Minibinder variants against the chagasin-domain protein from Methanomicrobiales

The most distinctive residue of this site is a tryptophan in a target loop, flanked by a serine and a glutamate, with an arginine just before them. It offers a binder a broad aromatic face with charges of both signs close by. The target is a proteinase inhibitor I42 chagasin domain-containing protein from Methanomicrobiales; chagasin-family proteins are known as inhibitors of cysteine proteases. The binder is an 81-residue helical minibinder. A structure prediction model produced both the structures and the binding outcomes below; nothing here was measured.

Target sequence: MCLLGAGCTSQPTEEGTPTATPTPAETATPAPAAEYVFNETNNNETVTLPAGSEITISLDENPTTGYEWNVTSSAGLEYVNDTYIAPETGLVGAGGVHVWEYTAAEKGAGEFSAIYKRSWEETTGNETTFSMTFTIE

Starting binder sequence: SLYEQRLFNAINKSFQKVYYVLKKLGDEEGIEELYIEYVYIFRYYFGDKAEELFKNVEEFTKDEEIKEIAKEMIYYIKLLQ

Co-folded model of the target and the binder:
Amino acid sequence: MCLLGAGCTSQPTEEGTPTATPTPAETATPAPAAEYVFNETNNNETVTLPAGSEITISLDENPTTGYEWNVTSSAGLEYVNDTYIAPETGLVGAGGVHVWEYTAAEKGAGEFSAIYKRSWEETTGNETTFSMTFTIE
Amino acid sequence: SLYEQRLFNAINKSFQKVYYVLKKLGDEEGIEELYIEYVYIFRYYFGDKAEELFKNVEEFTKDEEIKEIAKEMIYYIKLLQ
């Protein structure tokens, strides 16, 4: 299989590549539902995926600073769960990853938006943010 | 452990919520009392490990104010031994 023409670097068609699942994304037959995984590199992206797909969003978080991701929108997505995963080193202070799971249950538009801030402080407009939009087919 | 980190983060978050209110009010005596109260809380749950946990925070945080808070917590932990 080819793979390597001159400079053949398969540019991913989507940053949240599913594990071990091909990445279709054509306009002919909709792809089957799959698992999609996203992180900070997918910030401000719009992704098209089939209804019934699972969406996992993983963002770095260091709660010892009092900062945490505050989800401000998950419109069009069915919430499944979220959890904080501490670093494998076990070192307090080093930070870990917050993971959210959703289902793209119904066709239409979806959105995930979050602001990284202390929840007891007012939003200033200079916070680190994360946002993705989804076209659910 | 995952339980230990979650417990530490929950207690530390509760400290910070009060700390930042007192700091905005300029209540220096209230801040000192808050440190003392939380030393006993951290020692109740973590025992001798409480000092180590804040040393880790001091070492790994990139937030200068959090670093100073960790230093002060360590100071009070040693003072109240």
């Amino acid at each position: 299989m080819c793979l390597l023409g001159a400079g053949c670097t398969s540019q991913p068609t989507e940053e949240g590549t599913p594990t071990a699942t091909p990445t279709p994304a054509e306009t002919a037959t909709p792809a089957p539902a799959a698992e999609y995984v996203f992180n900070e590199t997918n910030n401000n992206e719009t992704v098209t995926l089939p209804a019934g797909s699972e969406i996992t969003i993983s963002l770095d978080e260091n709660p010892t600073t009092g900062y945490e991701w505050n989800v401000t929108s998950s419109a069009g997505l069915e919430y499944v769960n979220d959890t904080y995963i501490a670093p494998e080193t076990g070192l307090v202070g080093a930070g870990g990853v917050h993971v959210w799971e959703y289902t793209a249950a119904e066709k239409g538009a979806g959105e995930f938006s979050a602001i990284y801030k202390r929840s007891w402080e007012e939003t200033t407009g200079n916070e680190t943010t994360f946002s993705m939009t989804f076209t659910i087919e | 452990s995952l339980y230990e980190q979650r417990l530490f983060n929950a207690i530390n978050k509760s400290f910070q919520k009060v700390y930042y209110v007192l700091k905005k009010l300029g209540d220096e005596e209230g801040i000192e009392e808050l440190y003392i109260e939380y030393v006993y809380i951290f020692r109740y749950y973590f025992g001798d490990k409480a000092e180590e946990l804040f040393k880790n925070v001091e070492e790994f945080t990139k937030d200068e104010e959090i670093k100073e808070i960790a230093k002060e917590m360590i100071y009070y932990i040693k003072l109240l031994q």

The tryptophan is W120, between S119 and E121, with R118 before it. The rest of the site is a strand segment around P63, T64 and T65, with E68 further along, and a largely nonpolar stretch running from Y84 through A86 and P87 to the glycine-rich loop at G90, L91, V92, G93 and A94. In the starting model, the binder's helix 1 did most of the work. F8 packed on T64 and V92, N9 on P63, and N12 hydrogen-bonded to the backbone of T64. K13 formed a salt bridge with E68 and also lay against W120, as did Q16 and K17, while Y20 reached R118. Helix 3 added L53, V57 and F60 against the V92 side of the site, and D63 and I66 followed near R118 and T65. Each variant below was built on the reference, meaning the best design at that point.

Engineered into the starting design, the L2→Q/Q5→V/F60→V swaps were predicted to tighten binding by a large margin, and the variant became the reference. L2 had no steady contact near the start of helix 1; Q2 packed on I85 and A86 and hydrogen-bonded to the backbone of A86. Q5 had only grazed the nonpolar loop, whereas V5 settled on A86, G90 and V92. On helix 3, V60 kept G93 but gave up the contacts F60 had made with L91 and A94. R6 also gained hydrogen bonds to T83 and to the backbone of Y84. A small nonpolar side chain probably suited the loop better than a polar one at position 5, though the three swaps were not separated.

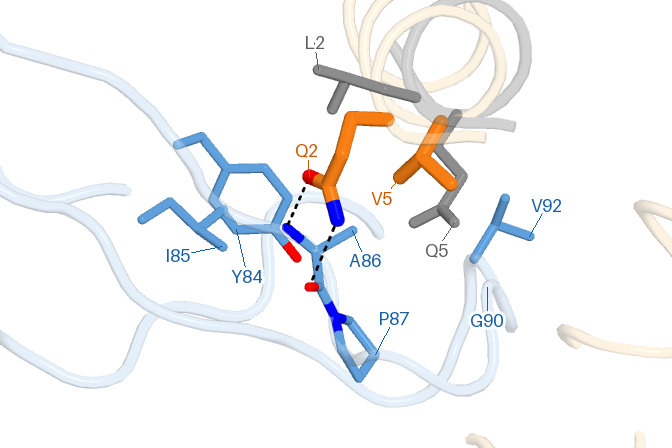
Close-up of Q5→V and L2→Q, with the old side chains in gray, the new ones in orange and target residues Y84, I85, A86, P87, G90 and V92 in blue. These views use one predicted model apiece and draw its polar contacts as dashes; the description keeps to bonds found in a majority of the models.

Applied to this binder, V5→Q/R6→L/V60→L was predicted to be strongly detrimental to binding, so the reference stood. Q5 still touched A86, P87 and V92 and hydrogen-bonded to the backbone of P87. L6 packed on Y84 but lost both of R6's hydrogen bonds, which leucine cannot form with its side chain. L60 touched G93 and A94. The lost polar contacts of R6 may have mattered most, but the swaps came together.

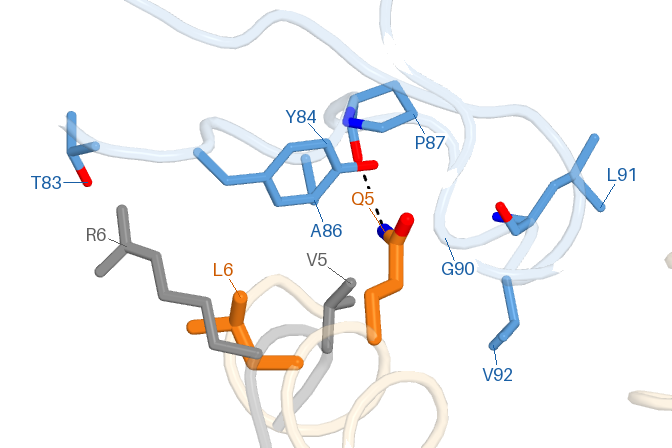
Close-up of V5→Q and R6→L, with target residues T83, Y84, A86, P87, G90, L91 and V92.

In the F8→Y/K17→D/T61→W variant, the modelled bond with the target was much weaker than in the reference, which was kept. Before the swaps, F8 packed on V92, K17 lay along W120, and T61, in the loop after helix 3, made only slight contact with G93. The model gave no dependable placement for the new complex, so the contacts of Y8, D17 and W61 could not be read. The swaps added a hydroxyl, reversed a charge and introduced a large ring; which of these did the harm is unknown.

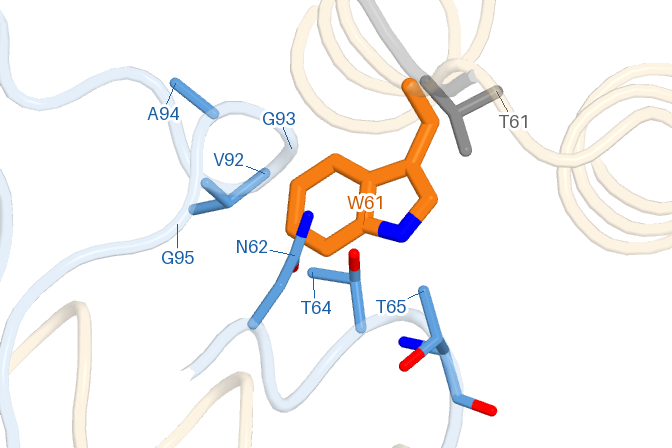
Close-up of T61→W, with the variant laid onto the earlier design's pose and target residues N62, T64, T65, V92, G93, A94 and G95 drawn.

Q2→L/V5→I/G30→K rendered the binder less potent at binding the target, according to the prediction, and was not carried forward. L2 lost the packing on I85 and A86 and the hydrogen bond to the A86 backbone. I5 kept the same neighbors as V5, and position 30, on helix 2, had no steady target contact before or after. The loss of the polar group at position 2 is the likeliest reason, since it was the only clear change at the interface.

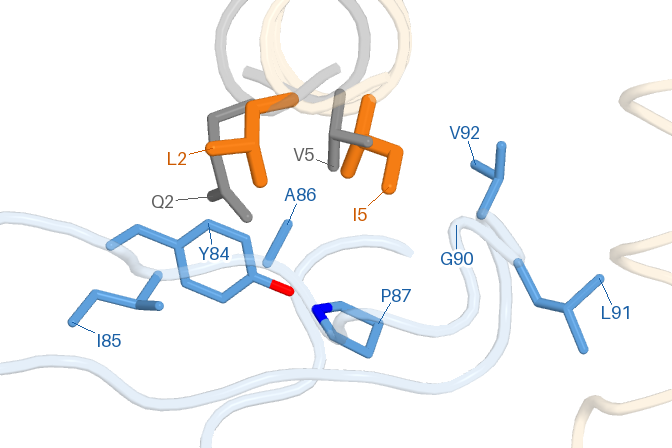
Close-up of V5→I and Q2→L, with target residues Y84, I85, A86, P87, G90, L91 and V92.

Q2→K/N9→F/E28→K was likely a setback, by the model's ranking, and the reference did not change. K2 made no steady contact in place of Q2's hold on A86. F9 did the opposite, spreading from P63 onto T64, Y84 and V92. E28, on helix 2, was away from the target, and so was K28. Around them, V5 lost A86, R6 lost its hydrogen bond to the Y84 backbone, and Y20 lost W120. The extra aromatic contact apparently did not repay those losses.

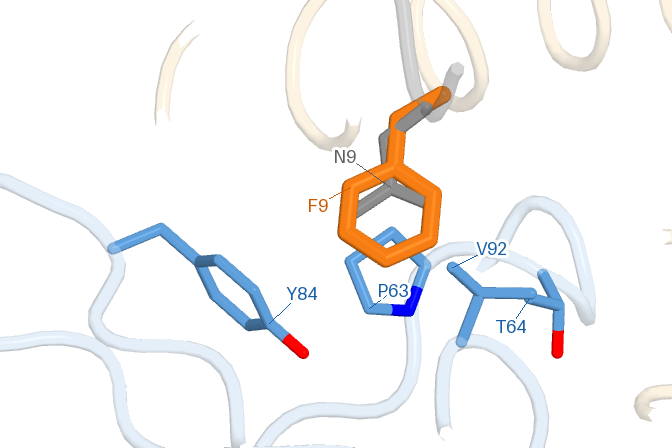
Close-up of N9→F, with target residues P63, T64, Y84 and V92.

Engineered into the reference, the N12→H swap was predicted to preserve binding, at about the same level, and the reference stayed as it was. N12, midway along the contacting part of helix 1, hydrogen-bonded to the backbone of T64. H12 made the same bond and also packed on T64. Both side chains are polar and can hydrogen-bond, which plausibly explains why so little changed.

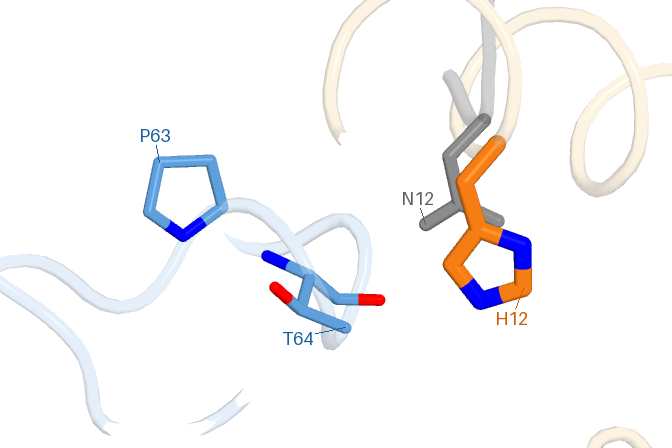
Close-up of N12→H, with target residues P63 and T64.

Applied to this binder, Q16→L/Y20→D/D63→H was predicted to be beneficial for binding, and it became the new reference. L16 gave up Q16's hydrogen bonds to the backbone of T64 and G66 but stayed packed on W120. D20 replaced Y20's contacts with R118 and W120 and sat near E121, a like charge that would not be expected to help. In the loop before helix 4, H63 packed on T65, where D63 had made only slight contact with T65 and R118. Nearby, E65 gained a salt bridge with R118. That opposite-charge pairing may have contributed, but no single swap can be credited.

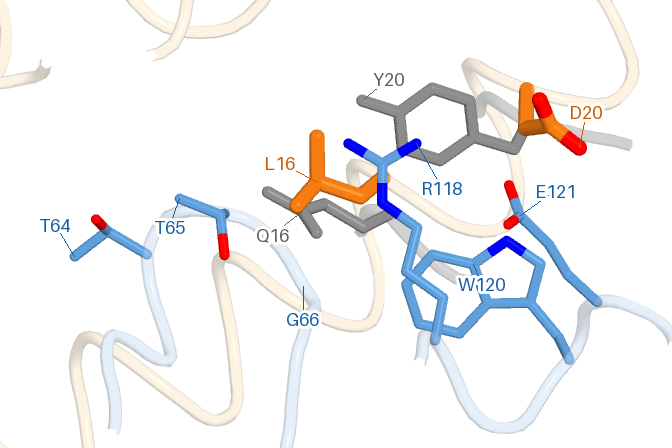
Close-up of Q16→L and Y20→D, with target residues T64, T65, G66, R118, W120 and E121.

In the F8→W variant, the predicted bond with the target was weaker than in the reference, which was retained. F8 packed on V92; W8 packed on V92 and also on T64. The contacts therefore do not explain the drop. Tryptophan is larger than phenylalanine, and the added bulk may have been hard to accommodate.

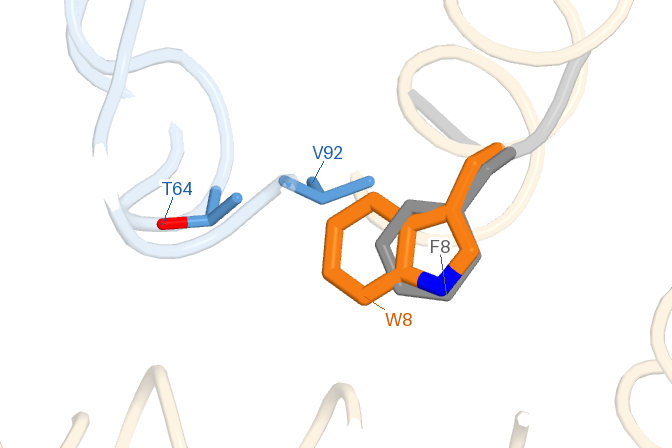
Close-up of F8→W, with target residues T64 and V92.

L53→Y rendered the binder far less potent at binding the target in the prediction, and the swap was dropped. L53, on helix 3, made light contact with V92, and Y53 packed on it more firmly. More contact did not mean a better design here. Tyrosine is bulkier and more polar than leucine, a possible reason for its poor showing beside a valine.

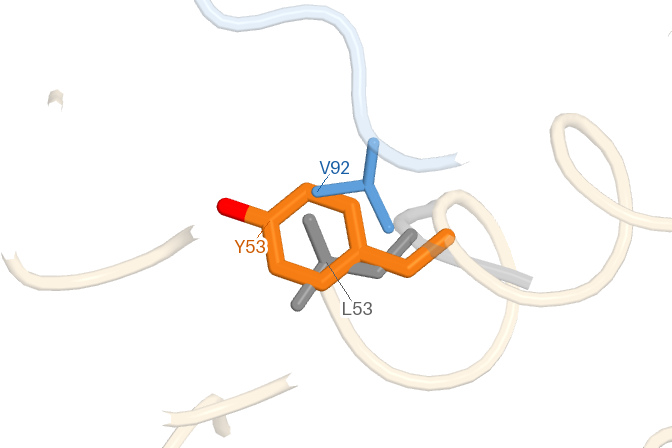
Close-up of L53→Y, with target residue V92.

Q2→T/V57→L/V60→L was likely a serious setback by the model's estimate, and the reference held. T2 still packed on A86 but lost the hydrogen bond to its backbone. On helix 3, L57 packed on T64, where V57 had only brushed G93, and L60 exchanged A94 for L91 while keeping G93. D20 also came to pack on W120. Threonine's shorter side chain may have cost the bond at A86, but the gains elsewhere leave the size of the drop only partly explained.

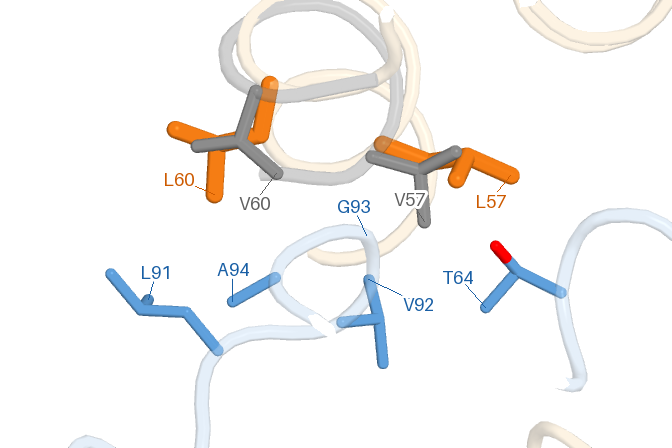
Close-up of V60→L and V57→L, with target residues T64, L91, V92, G93 and A94.

Engineered into the reference, the K13→V/D20→M/V60→M swaps were predicted to loosen binding greatly, so none was kept. V13 packed on T65 and W120 but could not form K13's salt bridge with E68. M20 made slight contact with R118 and E121, and M60 added L91 to G93 and A94. Q2 lost its bond to the A86 backbone, V5 lost A86, and R6 lost its bond to T83. The missing positive charge at position 13 is a reasonable suspect, though not an isolated one.

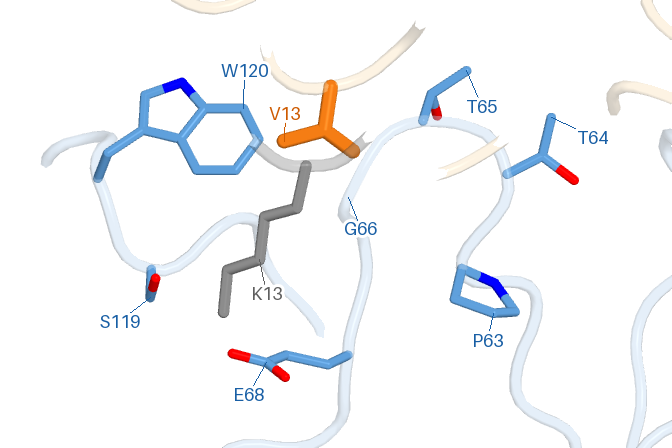
Close-up of K13→V, with target residues P63, T64, T65, G66, E68, S119 and W120.

Applied to this binder, N9→Y/N12→F/L16→Q was predicted to be detrimental to binding, and the reference was unchanged. Y9 packed on P63, T64, Y84 and V92 and hydrogen-bonded to Y84 and to the backbone of V92. F12 packed on T64 but lost N12's hydrogen bond to its backbone. Q16 regained the backbone bonds to T64 and G66 and kept W120. The salt bridge between E65 and R118 disappeared. Losing that pairing and the N12 bond may have outweighed the added contacts.

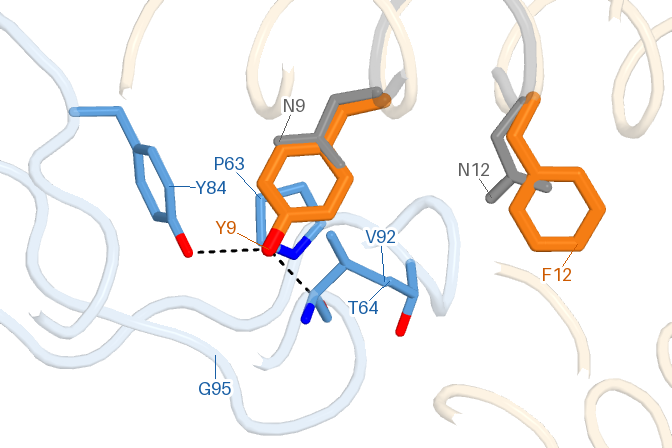
Close-up of N9→Y and N12→F, with target residues P63, T64, Y84, V92 and G95.

In the N12→D/K17→R/I66→E variant, the computed bond with the target was much weaker than in the reference, which stayed in place. D12 lost the hydrogen bond to the T64 backbone and made only slight contact with P63 and T64. R17 packed on W120 just as K17 had. On helix 4, I66 had packed on T65, while E66 packed on T64. Two neutral side chains had become negatively charged, which may have suited these positions poorly.

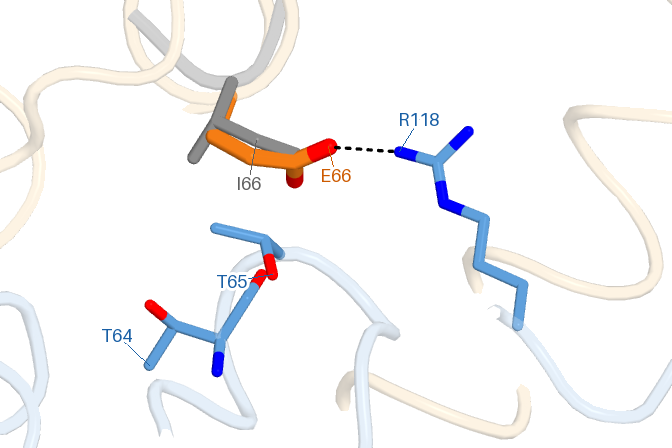
Close-up of I66→E, with target residues T64, T65 and R118.

N9→E rendered the binder far less potent at binding the target, as predicted, and was not carried forward. E9 still packed on P63, as N9 had, and the only other listed change was the loss of R6's hydrogen bond to T83. With a single swap, the effect belongs to position 9. The new negative charge is the plain chemical difference, although the contacts alone do not account for so large a drop.

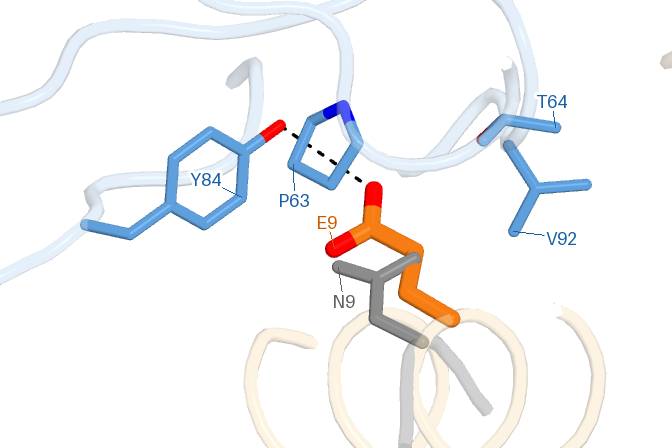
Close-up of N9→E, with target residues P63, T64, Y84 and V92.

K13→L/V57→T/H63→D was likely a severe setback in the model's ranking, and the reference remained. L13 packed on W120 but lost the salt bridge with E68. T57 made only slight contact with V92 and G93, much as V57 had with G93. D63 packed on T65, as H63 had. D20 gained packing on W120. The lost salt bridge was the clearest change, and leucine has no charge with which to replace it.

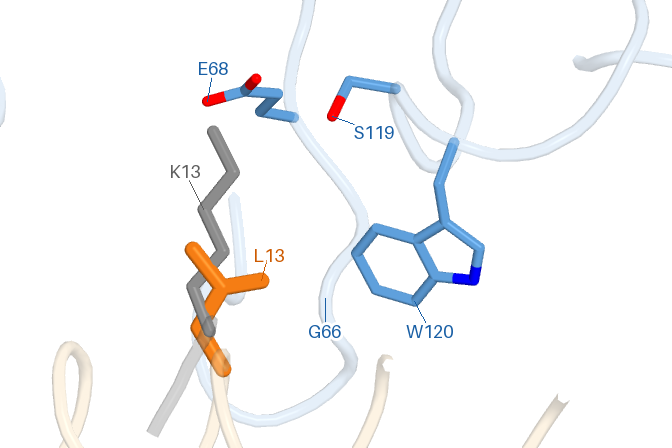
Close-up of K13→L, with target residues G66, E68, S119 and W120.

Engineered into the reference, the T61→V swap was predicted to tighten binding, and it became the new reference. T61 had only grazed G93 from the loop after helix 3; V61 packed on it. N9 also gained a hydrogen bond to T64, and V57 packed on T64. Valine is less polar than threonine and similar in size, which probably suited a contact with glycine. As a lone swap, it can take the credit.

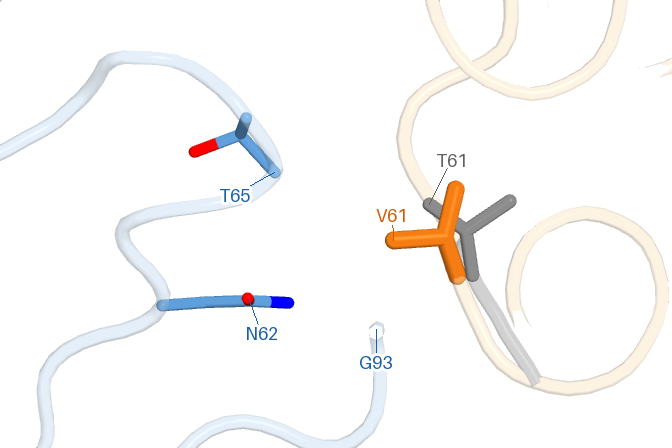
Close-up of T61→V, with target residues N62, T65 and G93.

Applied to this binder, F8→L/N9→D/I66→R was predicted to be strongly detrimental to binding, and the reference was kept. It had F8 on V92, N9 packed on P63 and T64 with a hydrogen bond to T64, and I66 on T65. The variant's complex was not placed reliably, so its new contacts could not be interpreted. The swaps removed an aromatic ring and introduced two charges, any of which might have contributed.

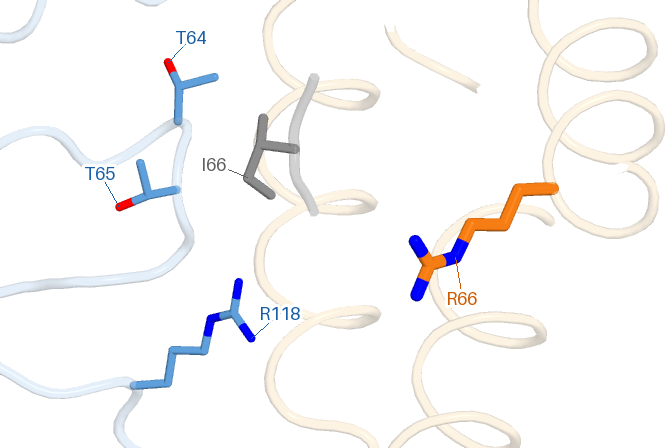
Close-up of I66→R, with the variant laid onto the earlier design's pose and target residues T64, T65 and R118 drawn.

The best design overall was therefore the reference carrying T61→V, predicted to bind far better than the starting design. Its modelled interface was confident, and D20 now formed a salt bridge with R118 and a hydrogen bond to W120, despite E121 nearby.

Final binder sequence: SQYEVRLFNAINKSFLKVYDVLKKLGDEEGIEELYIEYVYIFRYYFGDKAEELFKNVEEVVKHEEIKEIAKEMIYYIKLLQ

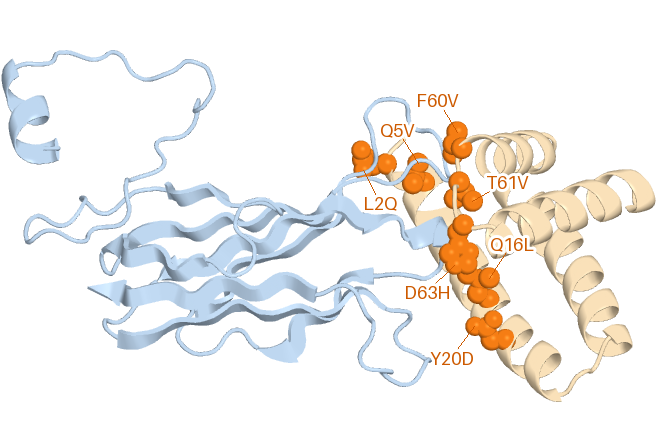
The whole final complex, with the target in pale blue, the binder in pale orange and the side chains that differ from the start shown as orange spheres.

Taken together, the predictions favored a binder whose helix 1 matched polar and nonpolar patches in turn. At position 2 they favored glutamine, which can bond to the A86 backbone; leucine, lysine and threonine all appeared in weaker variants, though always with other swaps. Position 5 favored a small nonpolar side chain against A86, G90 and V92, and R6 was best left to bond with T83 and Y84. Position 8 favored phenylalanine: tryptophan alone was worse, and tyrosine and leucine appeared only in losing combinations.

Position 9 favored asparagine. Glutamate alone was far worse, and larger aromatics brought more contacts without a better ranking. Position 12 accepted asparagine or histidine, both able to bond to the T64 backbone. K13 appeared valuable for pairing with E68 while lying on W120, since both nonpolar replacements came in much weaker variants. Leucine at 16 and aspartate at 20 arrived in a winning combination, so their separate worth is unproven.

On the other side of the site, the predictions favored leucine at 53 and valine at 61, each supported by a single swap. Valine at 57 and 60 and isoleucine at 66 were also best kept, on less certain evidence. The things to avoid were extra bulk near V92, negative charge at position 9, and trading the E68 salt bridge for nonpolar contact. Above all, more contact was not a reliable sign of a better predicted binder.